The target is an FMN oxidoreductase from Bacilli, possibly a single domain of it.

Target sequence: MSYLQVSKSLTLPCGVTVKNRFVKTALSETMATDQHRSDARYEKLYRQWAMGGAGIVITGNVMVDRAAIAEPGNVVVDDERELPELQRWAQNGTLNQTQLWLQLNHPGRQSPKQFSARPVGPSAVPITGVNHRAFNPPRALTIDEIKELVTKFVRSAVIAQKAGFTGVQLHGAFGYLINQFLSKKPTGGLMNMVVLLRIGCGF

Starting nanobody, numbered sequentially along the chain: EVQLVESGGGLVQAGGSLRLSCVASGIIISDHVMAWYRQPPGNERDWVATILRTRPLYADSVKGRFTVSRDNAKNTLYLQMNSLEPEDTATYYCWDLDSRIWGQGTLVTVSS

Predicted structure:
């Protein structure tokens, strides 16, 4: 009789086999350069995670849009200029048969005043509570802008694939953009685009 | 209980200097992303400086005049403010981005 179910492999619906059922979840590194790039510190960190034995390692969030930063020290993956750095990161993080997933994010209305004078969101609904003072009032995305954002997520996912990351995860929590679309309050004017995002998730 | 307490504010003549302190209790801030914001009278709270581990970032209006730093042994964030101008008059707040907690603020008044 075996009760070590978490050590068993798992074949995902997409056909990928993960060597065990342990996942290191996303955690912000806050180590990106002034140019929002990864470097040798990411390579060393993710080599250590990969050798740790989890079946899946999920990175801290990376931004799909250089104009929309969630926190200081975020990596941005919006074009191929940094592809060599990303390739070294992915090479180290996929050691030991590790699945390495790049977490893609857009902060929406939660882009701090340090980074965004007019953050965007599903609607112009501002952040409330004591933290509102760190954020400027948002503006609503147009339908065309939402379509452009979907394209930015796709572009970032393609770059991750080219770099050698074995998957992506969409950040849907903590009140960031996708979470804002999932909430009743921020999505009042954008119902069609919320449906499109749900169909497109690959987790 | 996590608490941030600012001190070191006061009245200073234009061209003068002040050093603000933000003492943390209930958390260890040595690896946190911390920031200074300021709220001029009658205005919104604006970003001043951020310390990313040891790397500082500054608003354009304070570059070269202000320095953010951290003393891990004292669990304290500092803002050294030099060449003060009347436009620097504000209540200064520290903010721990990781815990999303504000201090109570310390008032800086720069007279002309």
């Amino acid at each position: 009789m075996s009760y070590l179910q978490v050590s068993k492999s798992l074949t995902l619906p997409c056909g990928v086999t993960v060597k065990n059922r342990f996942v290191k979840t996303a955690l912000s590194e806050t180590m990106a350069t002034d140019q929002h790039r990864s470097d040798a510190r990411y390579e060393k960190l993710y080599r250590q995670w990969a050798m740790g034995g989890a079946g899946i390692v999920i990175t801290g969030n990376v931004m799909v849009d250089r104009a929309a930063i969630a926190e200081p020290g975020n990596v941005v993956v919006d074009d191929e200029r940094e592809l060599p750095e990303l390739q070294r990161w992915a090479q180290n993080g996929t050691l030991n048969q590790t699945q390495l997933w790049l977490q893609l994010n857009h902060p929406g209305r939660q882009s701090p005043k340090q980074f965004s004078a007019r953050p965007v969101g599903p609607s112009a609904v501002p952040i409330t509570g004591v933290n509102h003072r760190a954020f400027n009032p948002p503006r609503a995305l147009t339908i065309d802008e939402i379509k452009e954002l979907v394209t930015k997520f796709v572009r970032s996912a393609v770059i991750a694939q080219k770099a050698g990351f074995t998957g992506v995860q969409l950040h849907g929590a903590f009140g960031y953009l996708i979470n804002q679309f999932l909430s009743k309050k921020p999505t009042g004017g954008l119902m069609n685009m919320v449906v499109l995002l749900r169909i497109g998730c690959g987790f | 209980e996590v608490q941030l307490v600012e001190s070191g504010g006061g009245l200073v003549q234009a061209g003068g200097s002040l050093r603000l302190s933000c003492v943390a209790s209930g958390i260890i801030i040595s690896d946190h992303v911390m920031a200074w914001y300021r709220q001029p009278p009658g205005n919104e709270r604006d970003w001043v400086a951020t310390i990313l581990r040891t790397r500082p970032l500054y608003a354009d209006s304070v570059k070269g005049r202000f320095t953010v730093s951290r003393d891990n042994a004292k669990n304290t964030l500092y803002l050294q403010m030099n060449s003060l101008e009347p436009e620097d008059t504000a209540t200064y707040y520290c903010w721990d981005l990781d815990s999303r907690i504000w201090g109570q603020g310390t008032l800086v008044t720069v007279s002309s």

All structures and effects on binding described here come from computation, and none from measurement.

Step 1 makes the change R55T in the nanobody's CDR2. R55 forms a salt bridge with target D34 and a hydrogen bond to the backbone of target A32. Predicted binding is greatly reduced, and the starting design remains the parent. The variant has no reliable pose, but a short, neutral threonine probably cannot replace either interaction.

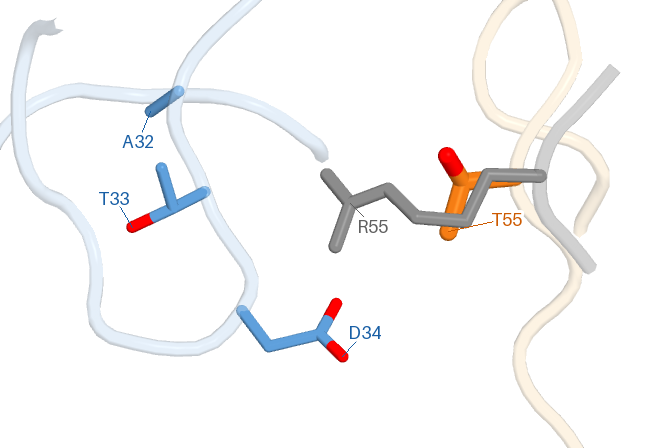
R55T overlaid on the parent's pose near target A32, T33 and D34, with the old side chain in gray, the new one in orange and target residues in blue. Each close-up shows one of several predicted models, with close polar atoms joined by dashes; some don't hold up in repeat predictions, and the text doesn't count them.

Step 2 tries R53L, also in CDR2, where the arginine hydrogen-bonds to target T30 and the backbone of E29. The change is predicted to destabilize the complex severely. No placement is dependable enough to show new contacts, though leucine's lack of side-chain hydrogen-bond donors is a likely cause.

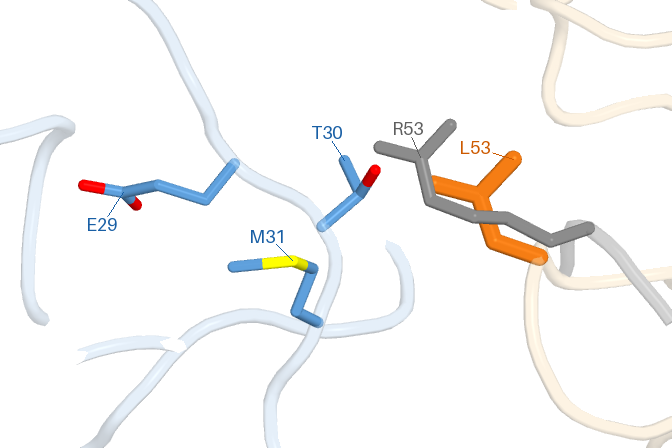
R53L overlaid on the parent's pose, with target E29, T30 and M31.

In step 3, R100L replaces a CDR3 arginine that hydrogen-bonds to target Q110 and lies against N131. This variant is far inferior by the score. Its binding mode is unresolved, and the result suggests that hydrophobic bulk is a poor substitute beside these two amides.

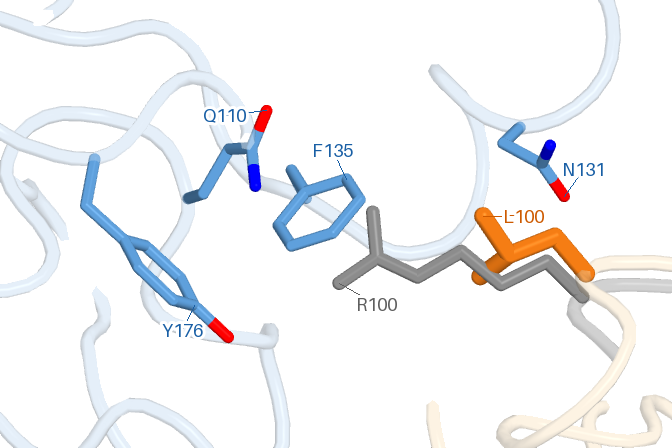
R100L with target Q110, N131, F135 and Y176.

Step 4 combines V33F in CDR1 with T50L in CDR2. V33 rests on target T30 and P72, while T50 touches P72 and hydrogen-bonds to Q114. The pair is computed to be unfavorable, with no trustworthy pose. Two larger side chains may crowd P72, and leucine lacks the hydroxyl for Q114, but their effects cannot be separated.

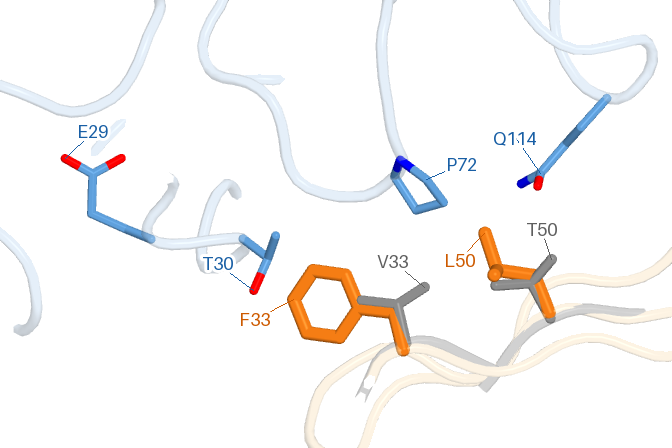
V33F and T50L overlaid on the parent's pose, with target E29, T30, P72 and Q114.

Step 5 pairs R53Q with R100L, altering the arginines that reach target E29 and T30 on one side and Q110 and N131 on the other. The variant is predicted to bind much more weakly, and its position on the target is uncertain. R100L already carries a large penalty alone, so this says little about glutamine at 53.

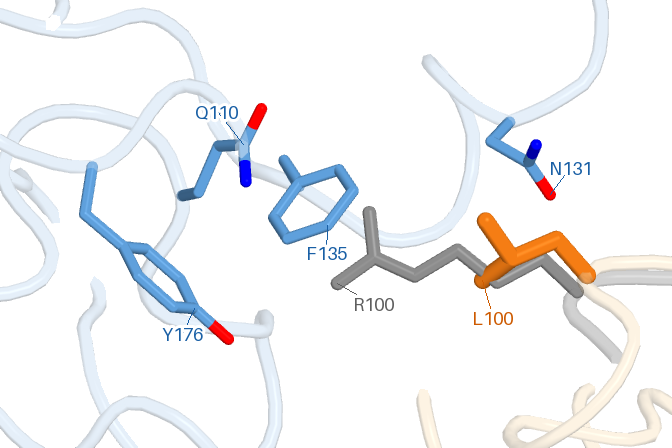
R100L with target Q110, N131, F135 and Y176.

Step 6, R100K, swaps the arginine bonded to target Q110 for another positive residue. Predicted binding is reduced, though less than with leucine, and again no pose is reliable. Charge may supply part of what is needed, with the rest depending on arginine's longer reach and its flat guanidinium group with several donors.

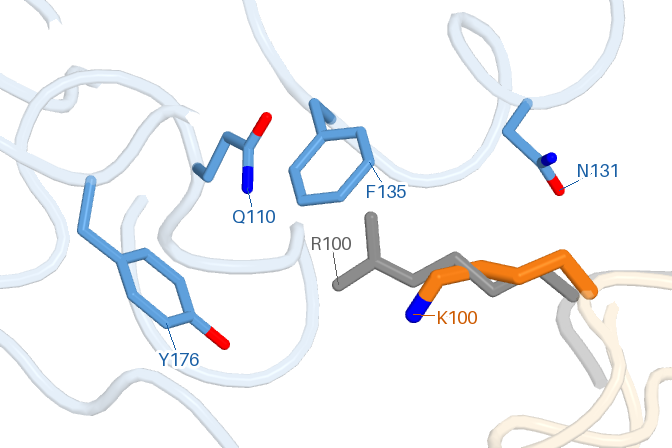
R100K with target Q110, N131, F135 and Y176.

Step 7 joins T50V to R55T. In the parent, T50 contacts target P72 and Q114, and R55 contacts A32 and D34. The combination is computed to be highly unfavorable and cannot be placed with confidence. Valine keeps threonine's shape without its hydroxyl, but R55T is enough to account for a loss this large.

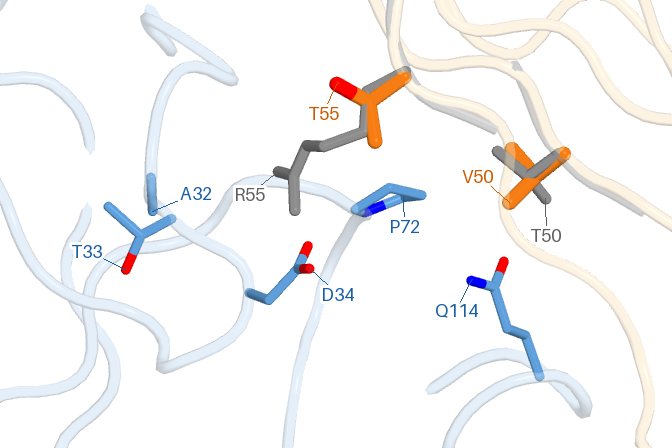
R55T and T50V overlaid on the parent's pose, with target A32, T33, D34, P72 and Q114.

Step 8 brings R53Q together with R100Y, at the positions that hydrogen-bond to target E29, T30 and Q110. By the score, the result is far inferior to the parent, and its contacts are undetermined. Both new residues can form hydrogen bonds, so polarity alone appears insufficient at one or both sites.

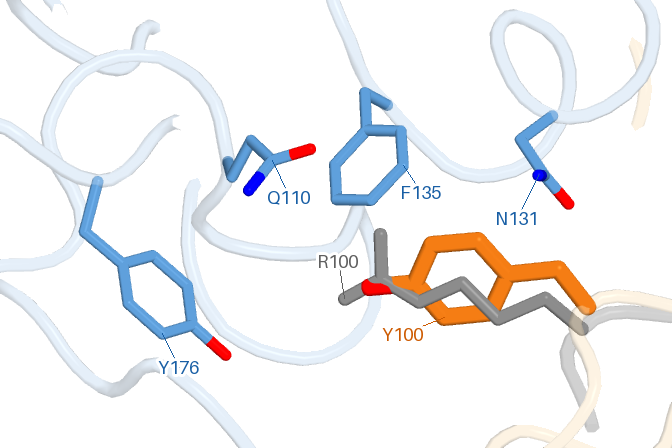
R100Y overlaid on the parent's pose, with target Q110, N131, F135 and Y176.

Step 9 consists of L57A and R100E. L57, in CDR2, only grazes target D34, P72 and Q114, while R100 meets Q110 and N131. Together the changes are predicted to destabilize the complex greatly, leaving no credible pose. Reversing the charge at 100 is the likelier cause, given the other results there, although L57A is not tested alone.

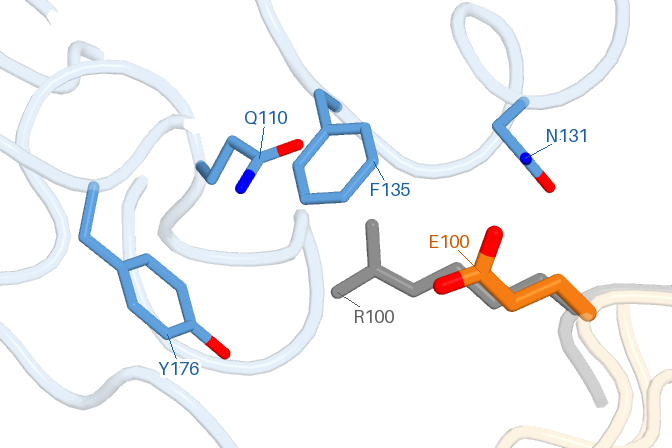
R100E overlaid on the parent's pose, with target Q110, N131, F135 and Y176.

Step 10 makes V33T and L97E. V33 sits against target T30 and P72, and L97 in CDR3 brushes E71 and P72. This variant is predicted to bind more weakly. Without a settled pose the reason is tentative: both changes add polarity beside the proline ring, and E97 could be repelled by target E71.

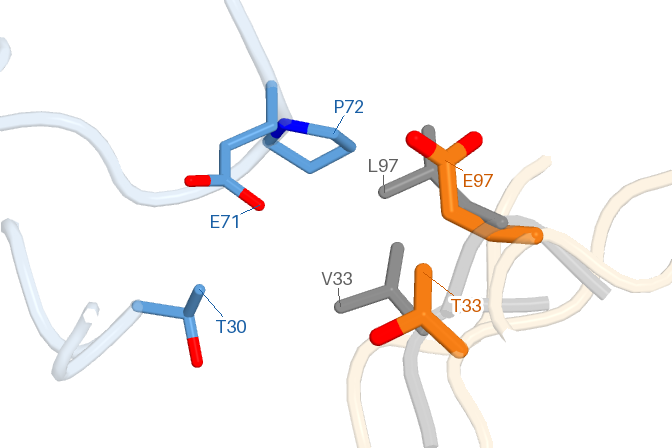
L97E and V33T with target T30, E71 and P72.

In step 11, T50I and L57M alter the threonine that contacts target P72 and Q114 and the leucine lying loosely near those residues and D34. Predicted binding is sharply reduced, and the modelled placement is unreliable. As in steps 4 and 7, position 50 loses its hydroxyl, but each time a second change clouds the interpretation.

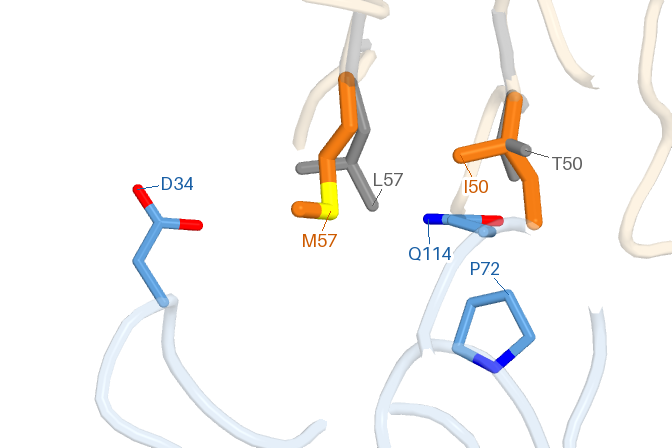
L57M and T50I overlaid on the parent's pose, with target D34, P72 and Q114.

Step 12 tests L97T, at the leucine in marginal contact with target E71 and P72. The change is computed to be very unfavorable and yields no dependable pose. The leucine's slight contacts do not explain so large an effect; perhaps the site needs nonpolar bulk, or threonine disturbs the shape of CDR3.

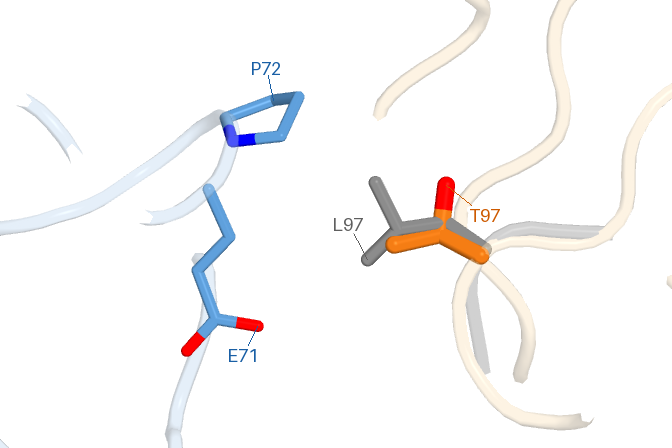
L97T overlaid on the parent's pose, with target E71 and P72.

Step 13 puts phenylalanine at the same position near target E71 and P72, giving L97F. Predicted binding is greatly improved, and this variant becomes the parent. F97 presses against both P72 and P112 of the target. Aromatic rings stack well on proline, and this one probably fills space that leucine leaves open. CDR2 contacts shift too: binder T54 meets target R41, R55 adds a hydrogen bond to the T33 backbone, and L52 loses contact with T30 and G73.

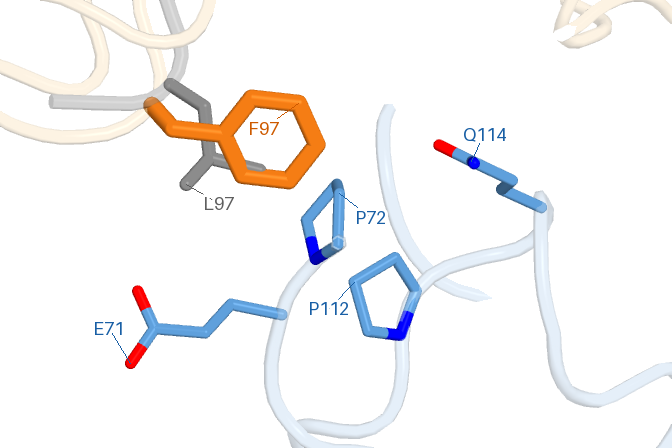
L97F with target E71, P72, P112 and Q114.

Step 14 adds L57Q and D98F to the new parent. L57 skims target D34, P72 and Q114, and D98 in CDR3 has no consistent partner on the target. The pair is predicted to stabilize the complex, and both changes are carried forward. Q57 hydrogen-bonds to target Q114, while F98 makes no lasting contact. Binder L52 regains target G73 and R53 gains hydrogen bonds to the E29 and T30 backbone, but the T54 and R55 contacts added in step 13 disappear. The new bond to Q114 may help, though an indirect effect of F98 on the loop is also possible.

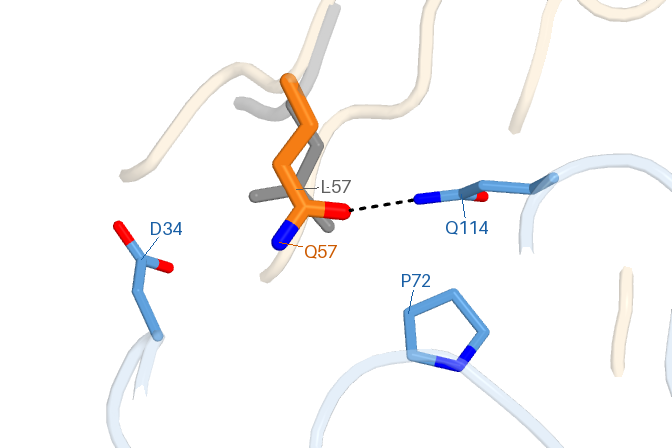
L57Q with target D34, P72 and Q114.

Step 15, T50S, removes a methyl group from the residue that touches target P72 and hydrogen-bonds to Q114. Predicted binding is essentially unchanged, so the parent keeps T50. S50 holds the bond to Q114 but no longer packs against P72. Elsewhere, binder Y37 gains a hydrogen bond to the target A134 backbone, F97 reaches E71, and L52 loses G73. The hydroxyl seems to matter more than the methyl, in line with the results for nonpolar residues here.

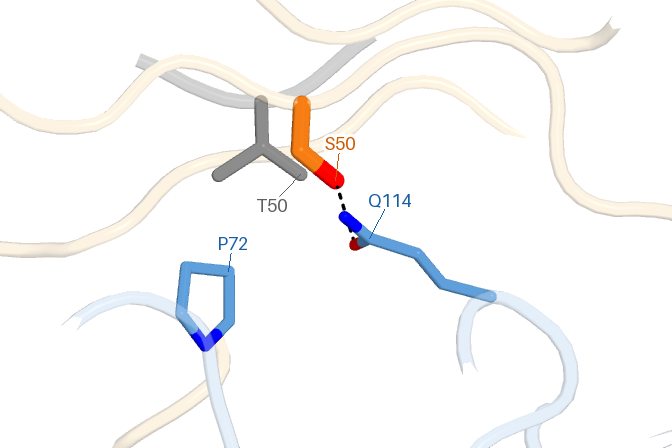
T50S with target P72 and Q114.

Step 16 shortens two side chains with V33A and Q57N. V33 lies against target T30 and P72, and Q57 hydrogen-bonds to Q114. The variant is superior by the score and becomes the parent. A33 keeps only the P72 contact, and N57 sits at the fringe of D34 and Q114 without the hydrogen bond. Binder L52 also loses target G73, and R100 loses N131. The contacts do not explain the gain, and neither change can be credited alone, but the bond from position 57 appears dispensable.

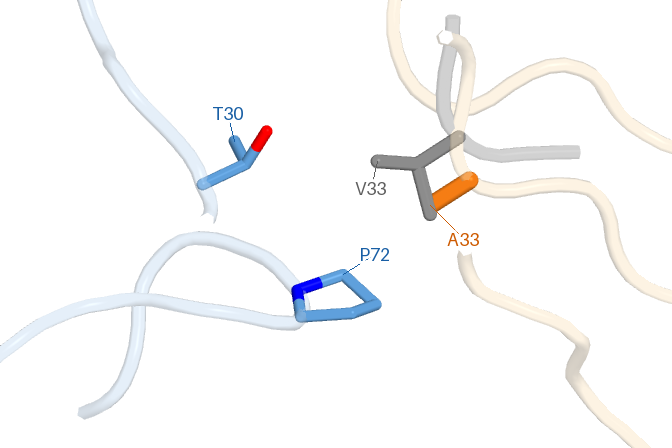
V33A with target T30 and P72.

The step 16 design is the best overall. It carries V33A, L57N, L97F and D98F, has a confidently modelled interface, and is predicted to bind much more tightly than the starting nanobody.

Final sequence: EVQLVESGGGLVQAGGSLRLSCVASGIIISDHAMAWYRQPPGNERDWVATILRTRPNYADSVKGRFTVSRDNAKNTLYLQMNSLEPEDTATYYCWDFFSRIWGQGTLVTVSS

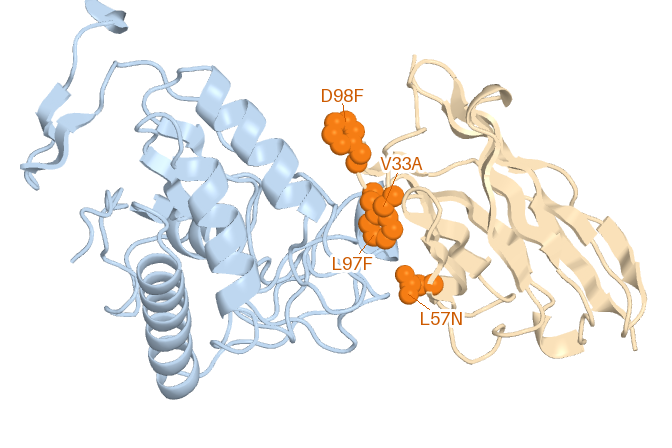
The final complex, with the target in pale blue, the nanobody in pale orange and the side chains that differ from the start as orange spheres.

The predictions favor a binder that covers the target's loop prolines and keeps three arginines for the polar groups around them. The clearest gain comes from an aromatic ring at binder position 97, against target P72 and P112. R53 serves target E29 and T30, R55 serves A32 and D34, and R100 serves Q110. Position 50 appears to want a small hydroxyl side chain for target Q114. Alanine at 33 and asparagine at 57 are favored as a pair, while the role of F98 is unclear.

The rest of the modelled interface is never varied. Binder Y37, W95 and W102 pack against the target helix from V130 to A134, R45 contacts K113 and R133, W47 rests on Q114, and L52 lies on T30 and P72.

The predictions argue against replacing R53, R55 or R100, even with lysine in the case of R100, and against threonine at 97. On the weaker evidence of paired changes, they also disfavor nonpolar residues at 50, phenylalanine or threonine at 33, and a negative charge at 97 beside target E71.